The target is a DUF4240 domain-containing protein from Pseudonocardiaceae.

Target sequence: MPVESLDWLRADPERWAHVDYVRGVDDDGVPGDVNRSTRELVLGMLARDHLPDDAELVRYLLRQEIAAHEASWGYGDSLGAAALLLVDCGAVEDVWLVWQAKNANVDTFIGIDRELLFGAGVAETLEFVRASDHRDRDELLEYVNDGVPTEEDIRALLGWLREYHRF

Starting minibinder sequence: MREKYKNLPPEIVSLLEEAARLLKEKGYKMKGKDAEDMVDIIYDKLIEEGLSDEEIAEALEEIVERLEKGEPVDSAEIIARQKRKR

This is the structural model for those sequences.
């Protein structure tokens, strides 16, 4: 059954399988992402109308985009949109999922800006990461050591990204 | 200069070096990969996709331009555009 609406997805997490990254091969033998268009549609609906309770759906979508980008190359608008949506949800713990998205391939590392890691706040994120036992704790702290963004830097980036992704 | 680059056209070597310089300057480095490693991965992908030296130079020019502007780099789309020009 095709995705009819956000409310249809919100009602039953088992329905989220409709947005799964599924590797398929098209008629020309090119590896594809079977549900890419569906995820793109859902992410577009969320950009216009996400709710606080959508955080788990957004995490699910971002995980599918990460899987797609780990299996391929490039940096698609859908990955950026999913990361931005998750940052808008505001949970500091999601810094780790954004870090995973950034590290999916070389292009995603370049494409997901450092400022996006701090979407829940600079001090709040640093305090959380420093207290974390996450395996990438030291790697993330080393990466940002060369330049912690200001709150103004983050606001400017988020503003540009919301315009780009049509929030 | 990496050993594998020593026989490449000077234009391509210059573009690879400029991309690496820009990644360093902007602080773009992955854990376990310095800027030269990241550029090497990009170059290896261009070779793997069967691009000619001319196509590689054009792709690298676009990559350098995007890095200079602080824009995302979508290597898959850049490669696809080169192949469509054929």
């Amino acid at each position: 059954m095709p995705v009819e609406s956000l409310d249809w997805l919100r009602a039953d997490p088992e329905r989220w399988a409709h947005v799964d990254y599924v590797r398929g091969v098209d008629d020309d033998g090119v590896p594809g992402d079977v549900n890419r268009s569906t995820r793109e549609l859902v992410l577009g609906m969320l950009a216009r109308d996400h709710l606080p309770d959508d955080a788990e759906l957004v995490r699910y979508l971002l995980r599918q985009e990460i899987a797609a980008h780990e299996a391929s190359w490039g940096y698609g608008d859908s990955l950026g949109a999913a990361a931005l949506l998750l940052v808008d949800c505001g949970a500091v713990e999601d810094v780790w999922l954004v870090w995973q998205a950034k590290n999916a391939n070389v292009d995603t590392f370049i494409g997901i800006d450092r400022e996006l890691l701090f979407g829940a706040g600079v001090a709040e994120t640093l305090e959380f990461v420093r207290a974390s036992d996450h395996r990438d704790r030291d790697e993330l702290l080393e990466y940002v050591n060369d330049g912690v963004p200001t709150e103004e830097d983050i606001r400017a980036l988020l503003g540009w990204l919301r315009e780009y992704h049509r929030f | 200069m990496r050993e594998k680059y020593k026989n490449l056209p000077p234009e391509i070597v210059s573009l690879l070096e400029e991309a690496a310089r820009l990644l360093k300057e902007k602080g773009y480095k992955m854990k376990g990969k310095d800027a030269e490693d990241m550029v090497d991965i990009i170059y290896d992908k261009l070779i793997e996709e069967g691009l000619s030296d001319e196509e590689i130079a054009e792709a690298l020019e676009e990559i350098v331009e995007r890095l200079e502007k602080g824009e995302p780099v979508d290597s898959a789309e850049i490669i696809a555009r080169q192949k469509r020009k054929r």

Every structure and binding outcome here is a computed estimate, and none has been measured.

## Candidate 1: K45R, A57V, R66K

Binder K45, in helix 2, rests against target W73, while A57 and R66 in helix 3 have no steady target contact. The predicted takeaway for these swaps is that binding improves, and this becomes the working design.

R45 still meets W73, and the backbone of binder G32 gains a hydrogen bond to target E139. Arginine's flat, charged tip may suit the tryptophan ring, but no swap is tested alone.

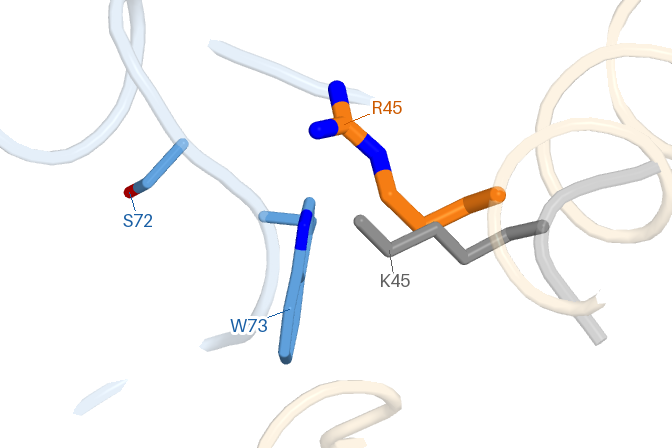
K45R beside target S72 and W73, with the old side chain gray, the new one orange and target residues blue. Dashes in these pictures mark polar contacts in a single prediction; the text counts only contacts that most of the models share.

## Candidate 2: Y28K, M30K, A76N

Binder loop residue Y28 lies on target F109 and I110, its neighbor M30 on N103, N105, V106 and F109, and A76 in helix 4 on W73. Should the binder carry these swaps, its predicted affinity falls.

K28 and K30 form salt bridges with target D113 and E139, and N76 hydrogen-bonds to the W73 backbone. However, K28 sits near the like-charged target K102, and position 30 leaves V106. Those costs may outweigh the new bonds.

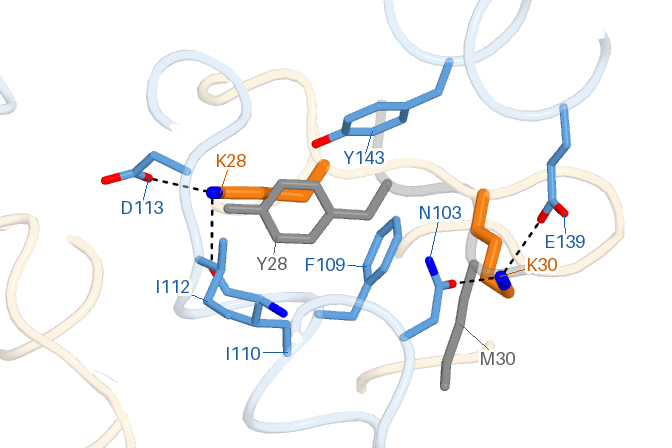
M30K and Y28K with target N103, F109, I110, D113 and E139 among the residues drawn.

## Candidate 3: M38F, A76Y, I79M

Binder M38 in helix 2 touches target V106, and A76 and I79 in helix 4 touch W73. This variant gives a large predicted loss of affinity.

All three positions keep their partners, but binder M30 slips off target N105 and V106. The added aromatic bulk may unseat the binder, though no single swap can be blamed.

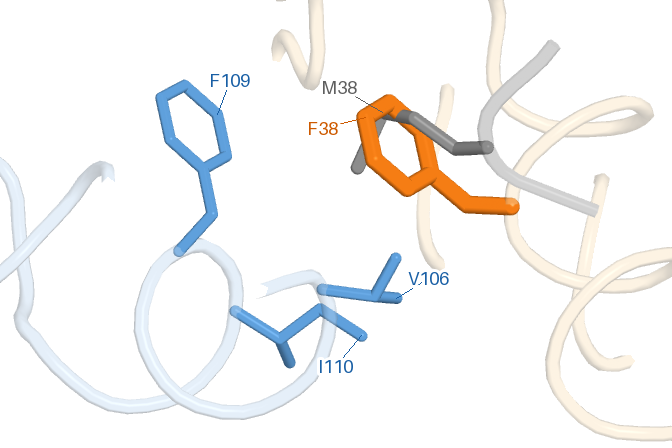
M38F near target V106, F109 and I110.

## Candidate 4: L46M

Binder L46, in helix 2, has no steady contact with the target. Under L46M, modelled affinity goes down.

M46 makes no steady contact either, and the bond from binder G32 to target E139 disappears. The contacts offer no clear cause, so the effect may run through the binder's own packing.

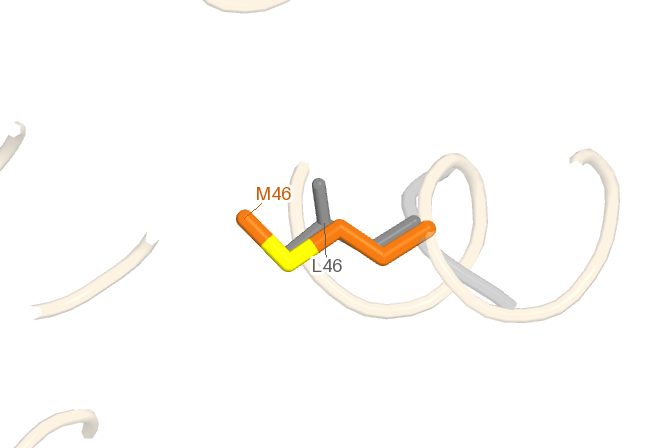
L46M, with the old binder laid onto the new pose and no target residue close enough to draw.

## Candidate 5: L23S, M30D, G32A

Binder L23 in helix 1 leans on target I110, M30 covers the patch around V106 and F109, and the G32 backbone bonds to E139. The prediction for these swaps suggests far poorer binding.

No reliable bound arrangement emerges, so new contacts cannot be read. Trading two hydrophobic side chains for small polar ones plausibly strips away needed packing.

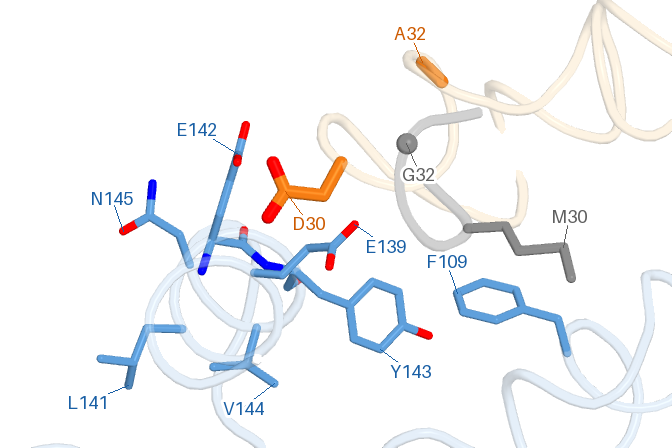
M30D and G32A laid onto the earlier design's pose, near target residues including F109, E139 and Y143.

## Candidate 6: D74T

Binder loop residue D74 fits against target G74 and Y75 and hydrogen-bonds to the Y75 backbone, despite the like-charged D107 nearby. What happens to predicted binding with D74T is that it drops sharply.

T74 only grazes these residues, and binder P72 loses Y75. The binder's A76 backbone gains a bond to target D107, apparently too little to compensate. Branched threonine may fit this loop poorly.

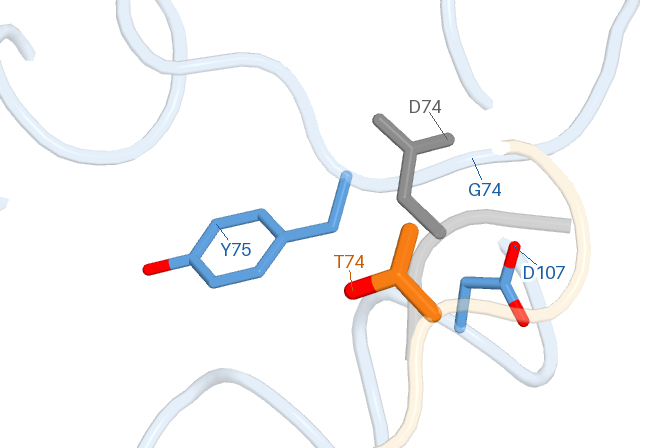
D74T beside target G74, Y75 and D107.

## Candidate 7: M30Q, M38R, R45K

Binder M30 and M38 both contact target V106, and R45 lies against W73. The takeaway here is that predicted binding deteriorates greatly.

The binder has no dependable placement on the target. Putting polar and charged groups against hydrophobic V106 is a likely cause, although the swaps cannot be separated.

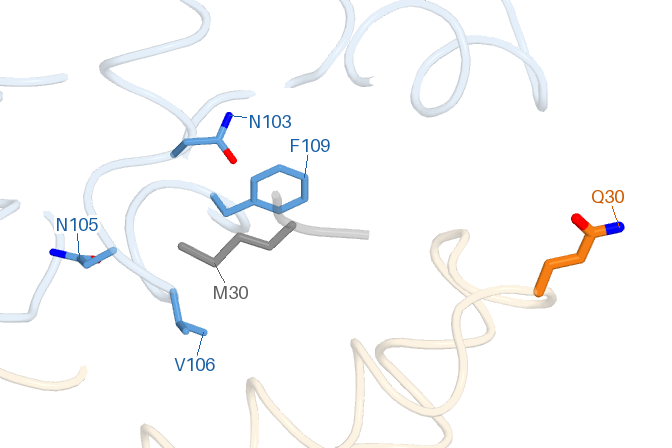
M30Q laid onto the earlier design's pose, with target N103, N105, V106 and F109.

## Candidate 8: A76Q

Binder A76 sits against target W73. Should the binder carry A76Q, its affinity is expected to hold about steady, so the working design keeps alanine.

Q76 also touches W73 and adds no new bond. The position seems to have room for a longer, flexible side chain without rewarding it.

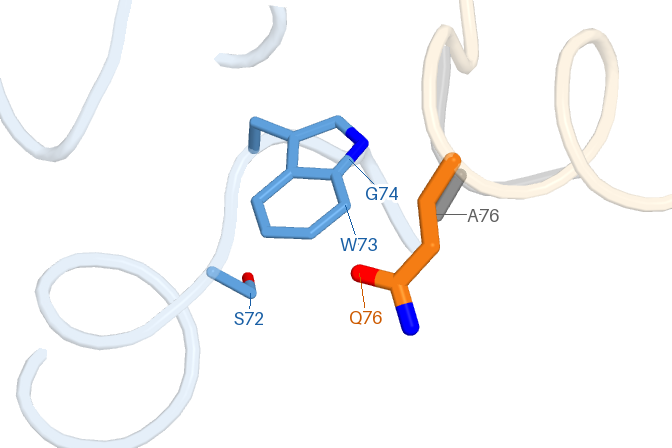
A76Q beside target S72, W73 and G74.

## Candidate 9: G27E

Binder loop residue G27 just brushes target R114, Y143 and D146. Variant G27E brings a predicted loss of affinity.

E27 places its negative charge near target D146, and the bond from binder G32 to target E139 is lost. Repulsion is a likely reason, and the loop may also need glycine's flexibility.

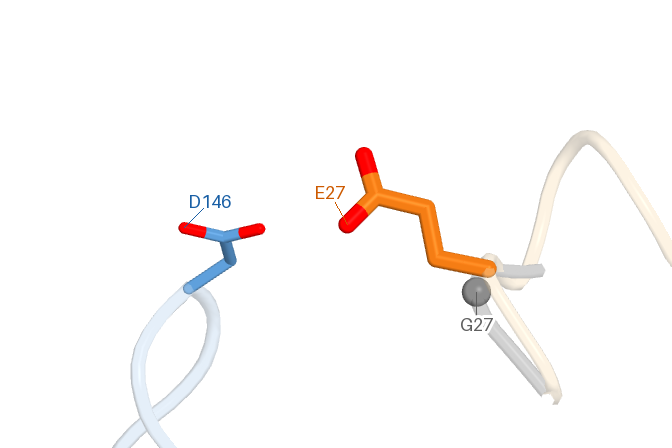
G27E near target D146.

## Candidate 10: M30W, I41L, R45K

Binder M30 spans target N103, N105, V106 and F109. In helix 2, I41 touches V106 and R45 touches W73. Under these swaps, computed affinity goes down steeply.

W30 keeps the same partners and adds a hydrogen bond to N103, and K45 stays on W73. L41, however, leaves V106 and hardly reaches W73. That lost packing or tryptophan's bulk could be responsible.

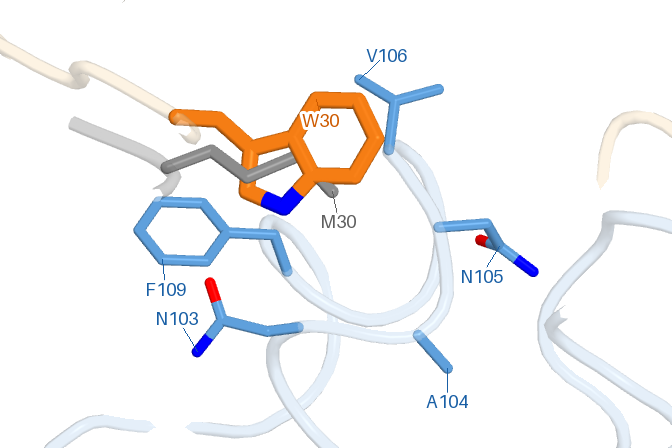
M30W among target N103, A104, N105, V106 and F109.

## Candidate 11: L23H

Binder L23 presses against target I110. Modelling L23H suggests much poorer binding.

H23 still reaches I110, while the bond from binder G32 to target E139 is gone. A polar ring is probably a poor substitute for leucine against isoleucine, even with the contact intact.

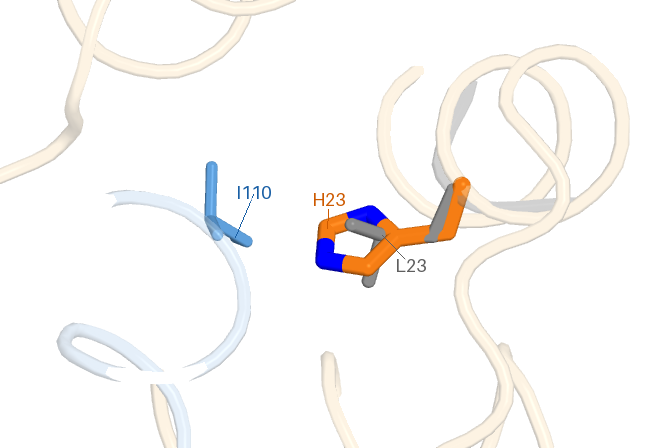
L23H beside target I110.

## Candidate 12: Y28E

Binder Y28 lies across target F109 and I110. What happens to predicted binding with Y28E is that it goes up, and E28 joins the working design.

E28 trades that packing for a salt bridge with target K102 and a hydrogen bond to Y143. Matching the charge of K102 likely explains the gain, consistent with the unfavorable lysine pairing in candidate 2. The bond from binder G32 to target E139 is lost here too, so it appears dispensable.

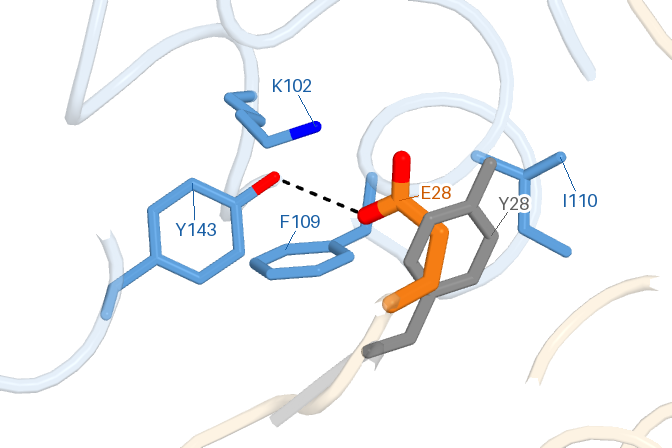
Y28E with target K102, F109, I110 and Y143.

## Candidate 13: D74N

Binder D74 touches target G74 and Y75, bonds to the Y75 backbone and lies close to acidic D107. The takeaway for D74N is a large predicted deterioration in binding.

N74 keeps the packing and the hydrogen bond while removing the like-charge pairing, so the contacts do not explain the result. Since threonine also fares badly, aspartate itself may matter, perhaps by steadying the start of binder helix 4.

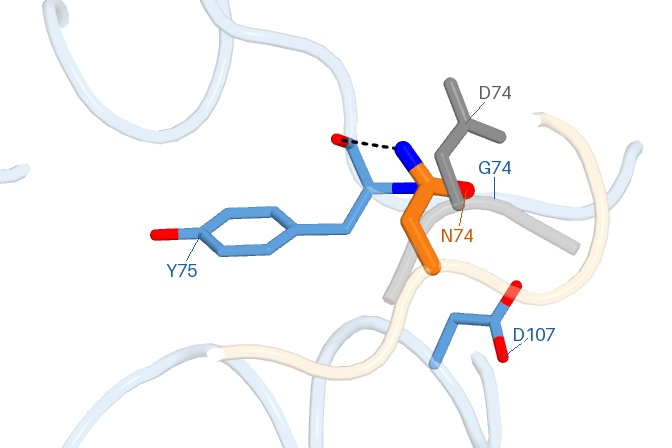
D74N beside target G74, Y75 and D107.

## Candidate 14: K29L, L46M, D74N

Binder loop residue K29 rests on target Y143, L46 has no steady target contact, and D74 meets G74 and Y75. Should the binder carry all three swaps, its predicted affinity falls.

L29 leaves Y143 and only skims F109. N74 keeps its bond to Y75 but loses G74, and binder P72 comes off Y75. Binder E28 gains a salt bridge with target R114. The decline is smaller than with D74N alone, so the effects do not seem to simply add.

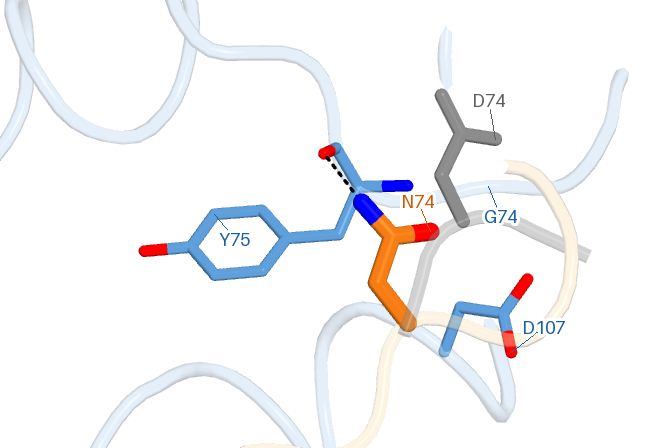
D74N in this combination, with target G74, Y75 and D107.

## Candidate 15: K29L

Here the only swap is at binder K29, which lies along target Y143. Variant K29L gives a predicted loss of affinity.

L29 again gives up Y143 for a faint touch on F109. Binder E28 picks up target R114 and binder M38 reaches I110, without making up the difference. Lysine's longer side chain probably suits the tyrosine ring better.

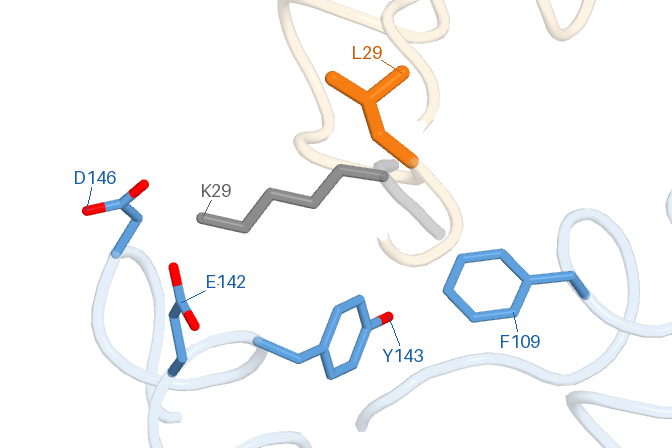
K29L near target F109, E142, Y143 and D146.

## What the predictions favor

The best design overall is candidate 12, which carries Y28E, K45R, A57V and R66K. Its modelled interface is confident, and it is predicted to bind far better than the start.

Final sequence: MREKYKNLPPEIVSLLEEAARLLKEKGEKMKGKDAEDMVDIIYDRLIEEGLSDEEIVEALEEIVEKLEKGEPVDSAEIIARQKRKR

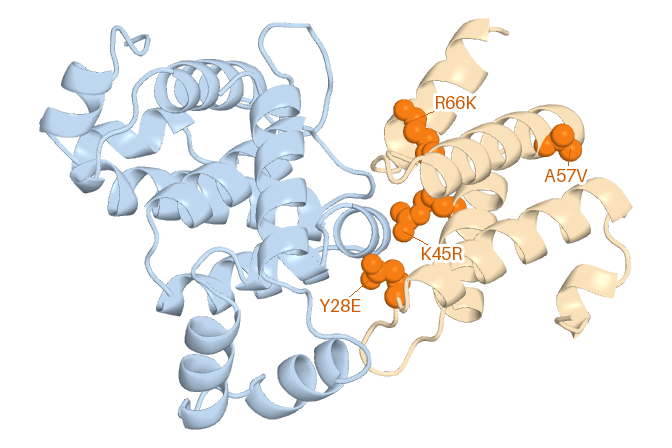
The final complex, with the target pale blue, the binder pale orange and the side chains that differ from the start as orange spheres.

The predictions favor nonpolar, nonaromatic side chains on the target's V106, F109 and I110 patch, supplied by binder L23, M30, M38, I41 and I42. Polar or aromatic replacements there accompany losses, though only L23H is tested alone. Beside this patch, they favor glutamate at binder position 28 for target K102 and Y143, and lysine at 29 to lie on Y143.

At the target's W73 to Y75 loop, the favored binder keeps R45 and A76 on W73, with P72 and D74 on Y75 and S75 hydrogen-bonded to nearby D107. Glutamine is tolerated at 76, and the benefit of R45 is not isolated.

The predictions argue against an acid at binder position 27 near target D146, against methionine in place of L46, and against swapping binder D74 for threonine or asparagine, even though its charge looks mismatched with target D107.